# Minibinder edits against monothiol glutaredoxin-S15

The target is monothiol glutaredoxin-S15, mitochondrial isoform X2, from rosids.

Target sequence: MRYSTTVPSDPDTHEDFRPTNKLESSPLSLKDVVEQDVKENPVMIYMKGVPEFPQCGFSSLAVRVLKQYNVPLSARNILENPELKSAVKSFSNWPTFPQIFIKGEFIGGSDIILNMHQTGELKEKVKDIAANQEKSE

Starting binder: GPEELEREKRRLERSIRTNARGMNRLRRLIRRAEREGGARAAERVESLRIILRLMQEDTRRYVRALRAVIAAQ

Co-folded model of the target and the binder:
């Protein structure tokens, strides 16, 4: 027996993209929302939970690492919105969470961000973002 | 009201558990780095231990907030 992930859809997979709009119809698709998120937010994380209340150990680790830098951390909780979860996976072509973007670039998950922290690469990657924070009095 | 305090209590309890899971994963990574050794093993281990200490501080903060919520009930 197959799980109900029915993806036999060619010629047209409209069923895969039929979102259940909760309270509002947006002129932007969720793909467009993700594109705008990562463009407008220098450090963006898609995670299980929110930074104040992570709901996965990997998400908790990623937040801890990022919070050691003086940068504005923007987040979305993918557990609240299955369509958002799918859109982010398609956007990054990566199946797991958390997903961290810096200056519009997909960096990876918690293991990669931890490694970059250990090597000093993360500090270098975000130092201009951190400098702008100090000048934004 | 009473329902908001109960939701906040449950949220804090969940955060404590989630943070504990993250710290346990980090402890496993530390042990792995110690076993693997190498020229920079001490630096890698110390980098991870700093994060572990900060997560322990976060847990203490969550516990204080939880106590405040319980006292307000």
């Amino acid at each position: 027996m197959r799980y109900s992930t029915t993806v036999p859809s060619d010629p047209d997979t409209h069923e895969d993209f039929r979102p259940t709009n909760k309270l509002e119809s947006s002129p932007l698709s969720l793909k467009d929302v993700v594109e705008q998120d990562v463009k407008e937010n220098p450090v963006m994380i898609y995670m299980k939970g929110v930074p104040e209340f992570p709901q996965c150990g990997f998400s908790s680790l990623a937040v801890r690492v990022l919070k050691q830098y003086n940068v504005p951390l923007s987040a979305r909780n993918i557990l609240e919105n299955p369509e958002l979860k799918s859109a982010v996976k398609s956007f990054s072509n990566w199946p797991t969470f958390p997903q961290i973007f810096i200056k519009g670039e997909f960096i990876g998950g918690s293991d990669i961000i931890l490694n970059m922290h250990q090597t000093g690469e993360l500090k270098e990657k975000v130092k201009d973002i951190a400098a702008n924070q100090e000048k934004s009095e | 009201g009473p329902e908001e305090l109960e939701r906040e209590k449950r949220r804090l309890e969940r955060s404590i558990r989630t943070n504990a899971r993250g710290m346990n994963r980090l402890r496993r990574l530390i042990r792995r780095a110690e076993r693997e050794g190498g020229a920079r093993a001490a630096e890698r281990v110390e980098s991870l231990r700093i994060i572990l200490r900060l997560m322990q501080e976060d847990t203490r903060r969550y516990v204080r907030a939880l106590r405040a919520v319980i006292a307000a009930q």

All structures and binding effects here are model predictions, and experiments might show otherwise.

## Helix 1 and the target's E52–C56 loop

The first candidate carries R14->K and L26->R, both in binder helix 1, where R14 rests on target Q55 and L26 on target L61. It ranks lower than the start. The model cannot place it reliably, perhaps because a charge suits the nonpolar L61 poorly.

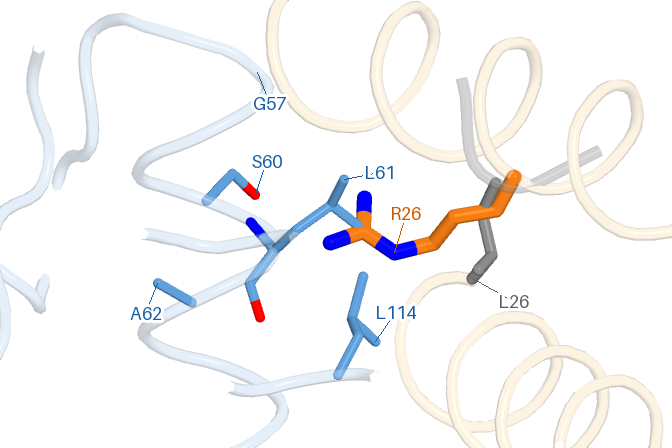
L26->R overlaid on the earlier pose near target L61 and L114, with the old side chain gray, the new one orange and target residues blue. Each close-up shows one of several predicted models, with close polar atoms joined by dashes; the description keeps to bonds found in a majority of the models.

Next come R11->D, R44->E and D58->G. R11 lies against target F53, while in helix 2 R44 grazes target Q118 and D58 forms a salt bridge with target R64. This candidate also scores below the start. Its pose is uncertain, though losing both the packing and the salt bridge is a plausible cause.

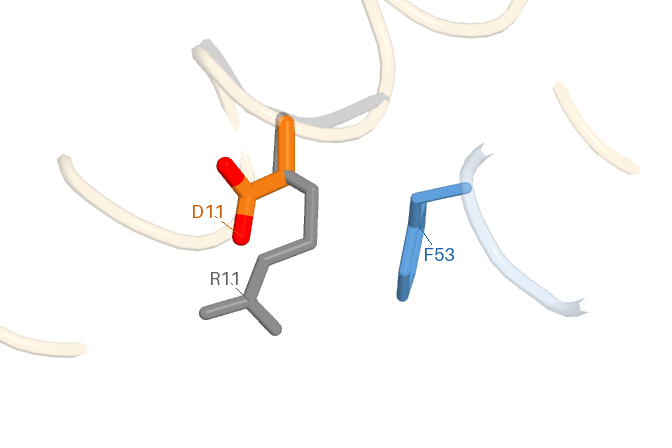
R11->D overlaid on the earlier pose beside target F53.

S15->A and T18->E alter a serine that brushes target F53 and a threonine that hydrogen-bonds to the target's P54 backbone and touches Q55 and C56. The result is a far better predicted binder and becomes the best design so far. A15 lightly meets P54 and Q55. E18 still touches Q55 and C56 but bonds to the backbone of target G57, and binder R61 gains a bond to the target's E52 backbone. G57 begins a helix, whose free amide groups and partial positive charge probably suit a carboxylate, although neither edit is tested alone.

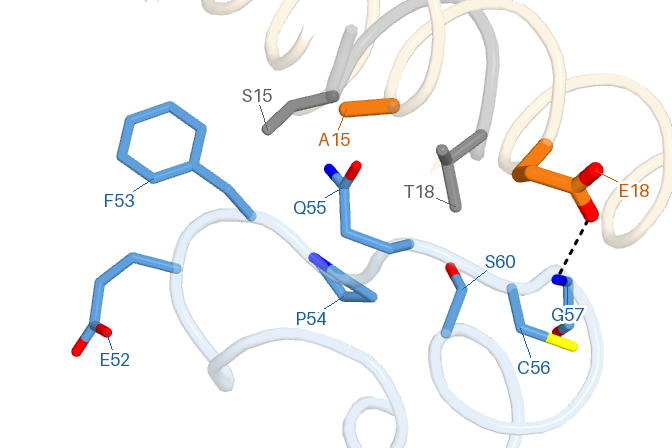
T18->E and S15->A beside target residues E52 through G57.

R14->Q and E18->N replace an arginine now hydrogen-bonded to target Q55 and the new glutamate. The pair comes out far behind in the prediction. Q14 hardly reaches Q55, and N18 bonds to the target backbone at P54 and Q55 instead of G57, apparently a poor exchange.

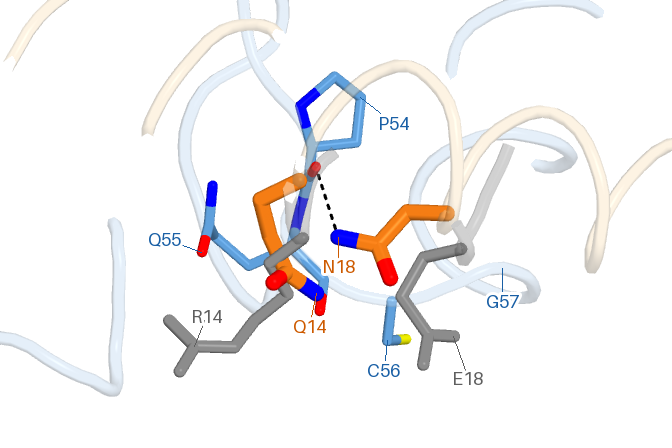
E18->N and R14->Q near target P54, Q55, C56 and G57.

## The target helices around L61 and H117

G1->S changes the binder's free tip, and G22->I a helix 1 glycine that only skims target G57 and L61. The candidate ranks higher, and both edits are kept. S1 stays clear of the target, whereas I22 nestles against target G57, F58 and L61, and binder E18 now touches F58. Filling this nonpolar gap is the likely benefit.

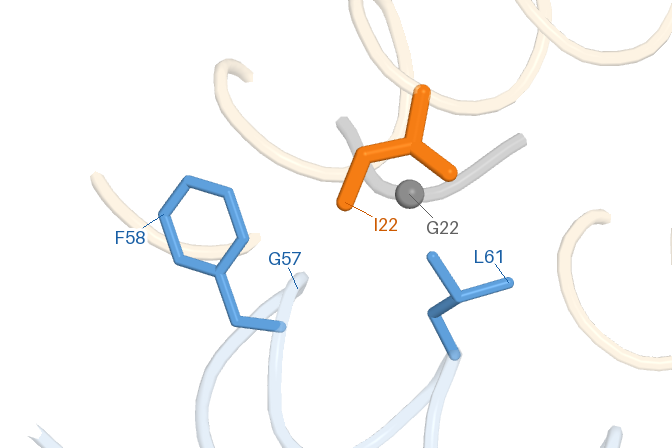
G22->I among target G57, F58 and L61.

M23->I and R32->E affect residues with no lasting target contact, and the accompanying S47->A replaces a helix 2 serine hydrogen-bonded to target H117. Together they score above the best design so far and are carried forward. Only A47 touches the target, lying against H117. Alanine may favor the helix, but the contacts do not clearly explain the gain.

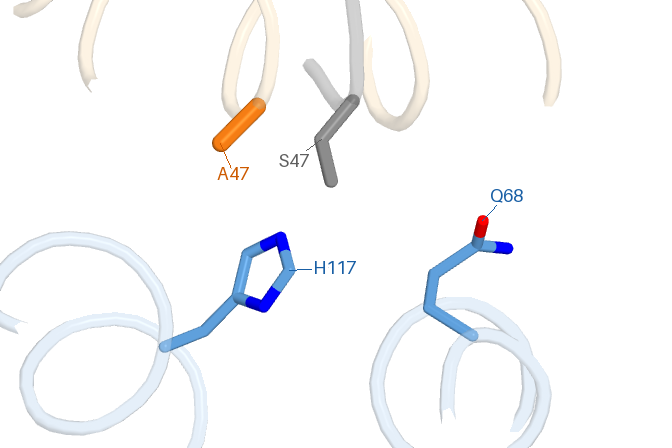
S47->A near target Q68 and H117.

R21->S, R25->P and L48->V change, respectively, a light touch on target F58, a salt bridge with target D111 and packing against target Q118. The set is expected to hurt considerably. S21 and V48 keep their contacts, but the salt bridge disappears and binder L26 leaves target L114. Proline probably also distorts helix 1.

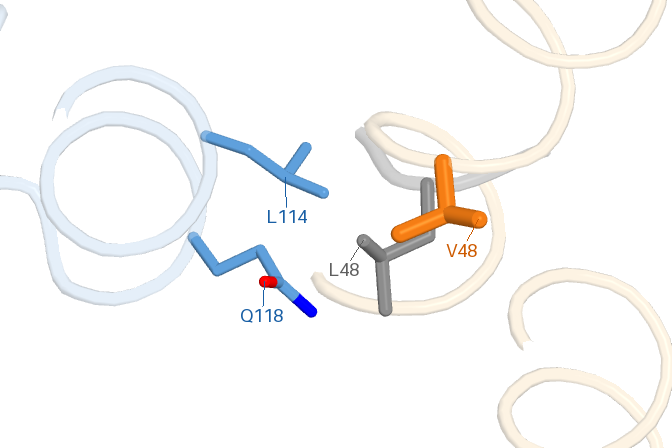
L48->V beside target L114 and Q118.

## Around target C56 and G57

With E18 bonded to target G57 and resting on F58, and N19 just reaching G57 and S60, the next candidate introduces E18->A and N19->Q. It ranks much lower. Q19 behaves like the asparagine, but A18 cannot make the hydrogen bond, and binder A15 parts from target C56. The missing glutamate is the likelier cause.

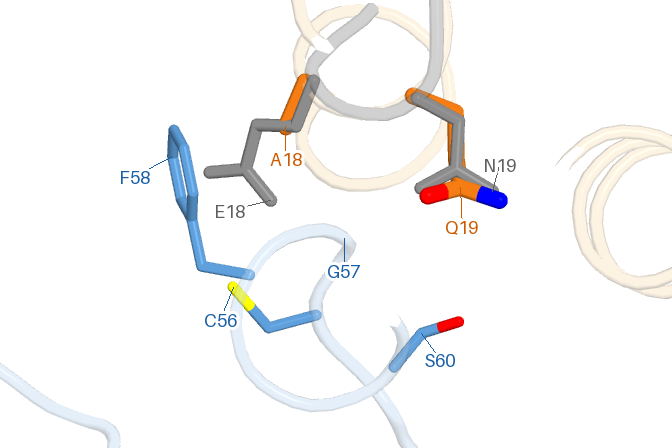
E18->A and N19->Q near target C56, G57, F58 and S60.

E18->S is paired with I22->F, which enlarges the residue lying on target G57, F58 and L61. This is a much poorer predicted binder. F22 keeps those partners and S18 still bonds to G57, though it no longer reaches F58. The bond alone seems insufficient: glutamate's charge and length may matter, or the ring may fit badly.

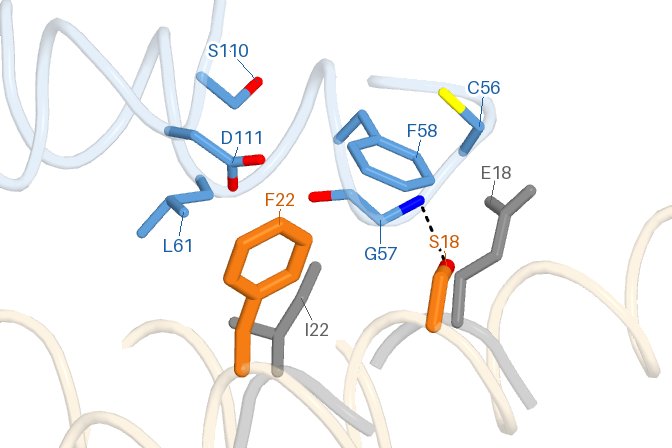
I22->F and E18->S near target G57, F58 and L61.

A15->D and R61->G replace the alanine against target C56 and a helix 2 arginine that bonds to the target's E52 backbone and lies on F53. The candidate scores far below the best design so far. Neither new residue holds a target contact, suggesting a weakened grip on the loop from both helices.

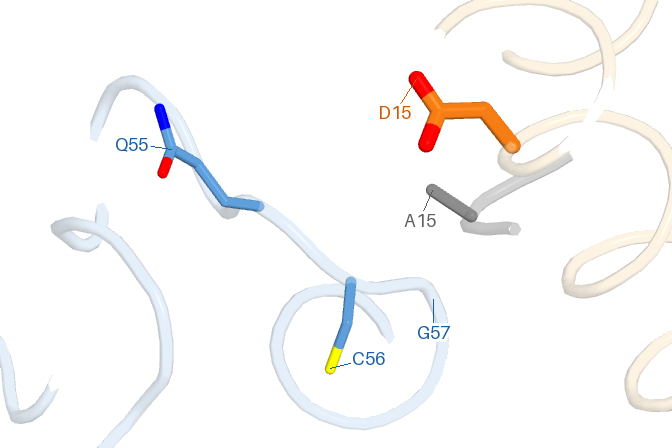
A15->D near target Q55, C56 and G57.

E18->G and R61->P remove the side chains bonded to the backbone of target G57 and E52. The prediction puts this pair far behind. G18 scarcely meets G57, and P61 is out of contact. Both new residues also tend to destabilize helices, which may add to the loss.

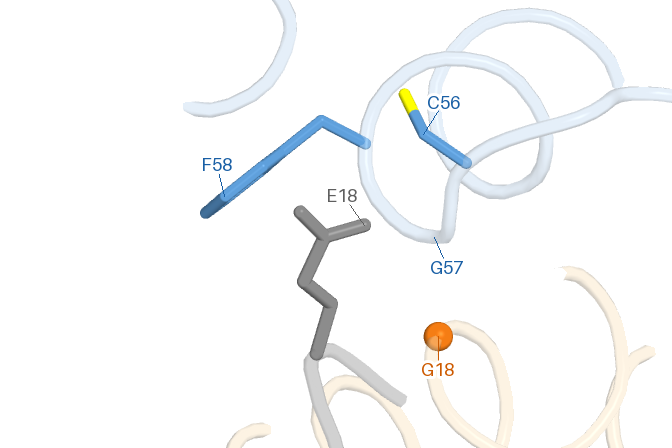
E18->G near target C56, G57 and F58.

E18->W and N19->T again alter the glutamate at target G57 and its loosely touching neighbor. They are expected to hurt substantially. W18 lies on target C56 and G57 without the hydrogen bond, and T19 loses contact. Bulk does not appear to substitute for the carboxylate.

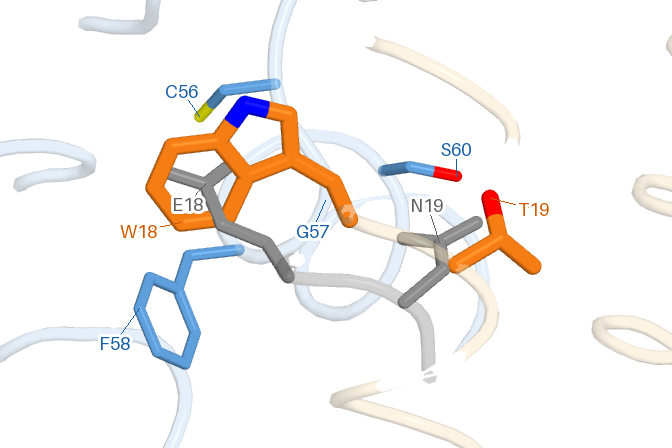
E18->W and N19->T near target C56, G57, F58 and S60.

## Helix 2 and the neighboring helix 1 contacts

L48->P and Y62->G change the leucine on target Q118 and a tyrosine that rests on target P54 and bonds to the backbone of P54 and C56. The candidate ranks far lower. P48 still touches Q118, but G62 contacts nothing on the target. Losing the tyrosine and placing proline within a helix could each be responsible.

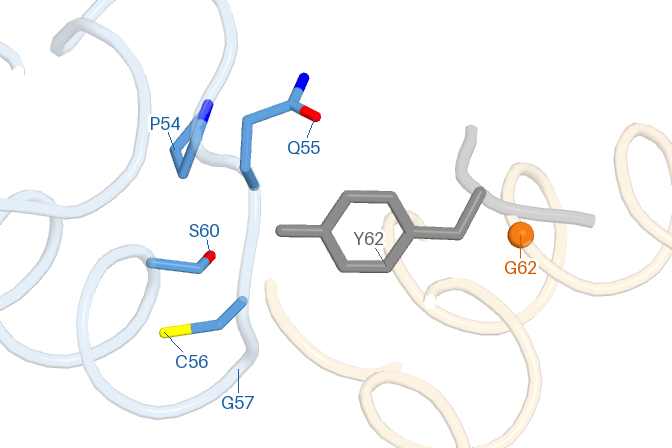
Y62->G beside target P54, Q55 and C56.

E18->N, L48->S and I50->K replace residues that bond to target G57, lean on Q118 and graze Q68, respectively. The outcome is a far poorer predicted binder. No dependable pose emerges, so the cause is unclear, although the earlier N18 candidate also fares badly.

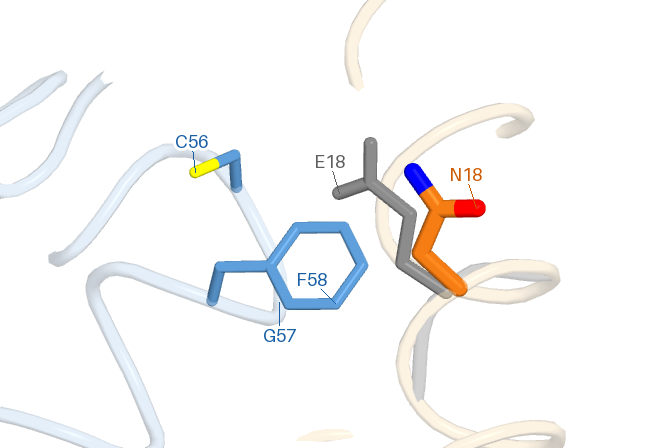
E18->N overlaid on the earlier pose near target C56, G57 and F58.

E18->N next appears with Y62->T, changing the residues bonded to the target backbone at G57 and at P54 and C56. This candidate scores well below the best design so far. Neither replacement keeps a steady contact, and the binder shifts, suggesting that the original pair helps fix its position.

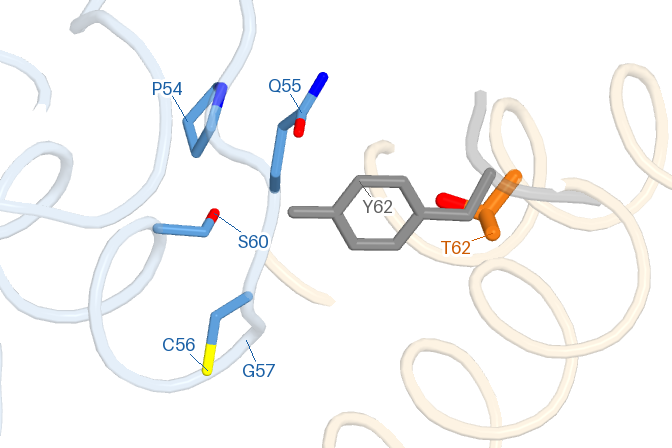
Y62->T near target P54, Q55 and C56.

A15->L, I22->Y and I51->M alter packing against target C56, the G57/F58/L61 patch and the V65/Q68/H117 patch, respectively. The trio comes out far behind in the prediction. L15 stays on C56, Y22 gives up G57 but bonds to target D111, and M51 touches target R64 and V65. Binder D58 and Y62 lose their bonds to target S60 and P54, so the bulkier or longer side chains may disturb a close fit.

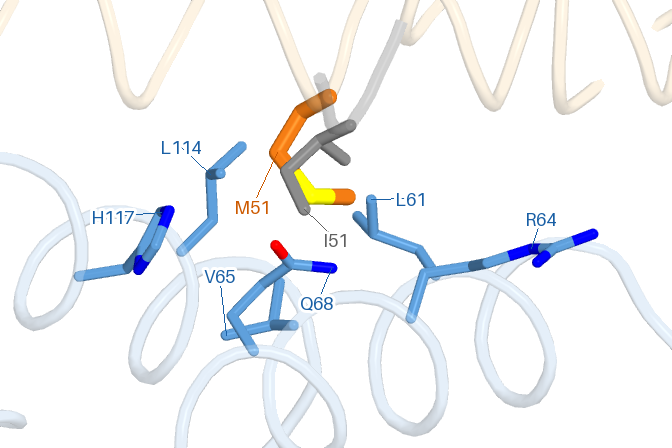
I51->M near target R64, V65, Q68 and H117.

I51->V shortens the residue on target V65, Q68 and H117, and D58->N neutralizes the one bonded to target S60 and R64. The candidate ranks about level, and the edits are not kept. V51 retains only V65, while N58 still bonds to S60 and rests on R64. The salt bridge seems dispensable here, though the edits could offset each other.

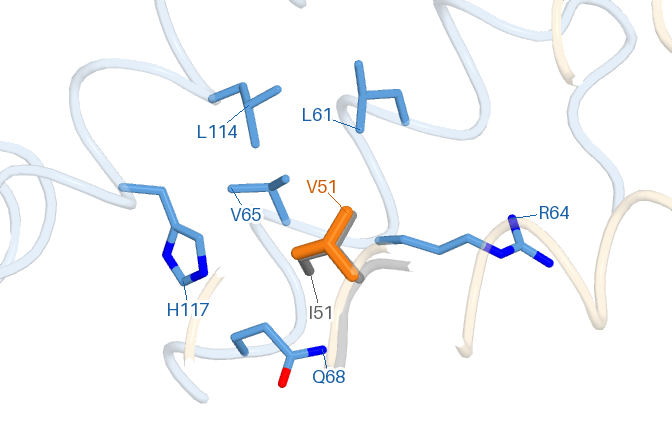
I51->V near target V65, Q68 and H117.

## The complete interface

The best design overall carries G1->S, S15->A, T18->E, G22->I, M23->I, R32->E and S47->A. It is a far better predicted binder than the start, with a confidently modelled interface.

Final binder: SPEELEREKRRLERAIRENARIINRLRRLIREAEREGGARAAERVEALRIILRLMQEDTRRYVRALRAVIAAQ

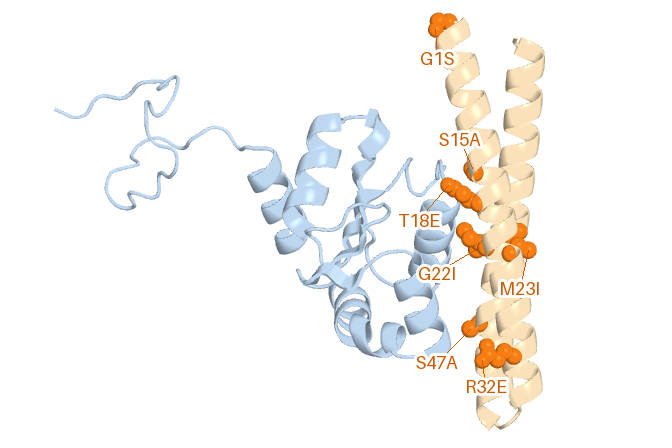
The final complex, with the target pale blue, the binder pale orange and side chains that differ from the start as orange spheres.

The predictions favor a binder that holds the target's E52–C56 loop and the helix that follows it. The most consistent preference is glutamate at binder position 18, facing target G57, although every replacement comes with other edits. Beside it, they favor a small alanine at 15 against target C56 and isoleucine at 22 on target F58 and L61. From helix 2, R61 and Y62 supply long side chains that hydrogen-bond to the loop's backbone.

Farther along, binder L26, A47, L48, I51 and M55 provide nonpolar packing against target L114, H117, Q118, V65 and L61, and binder R25 pairs with target D111. Valine at 51 and asparagine at 58 appear tolerated together.

The predictions argue against replacing E18, stripping the side chains at 61 or 62, or putting proline within either helix. Charged residues at 15 or 26, leucine at 15 and aromatic rings at 22 occur only in lower-ranking combinations.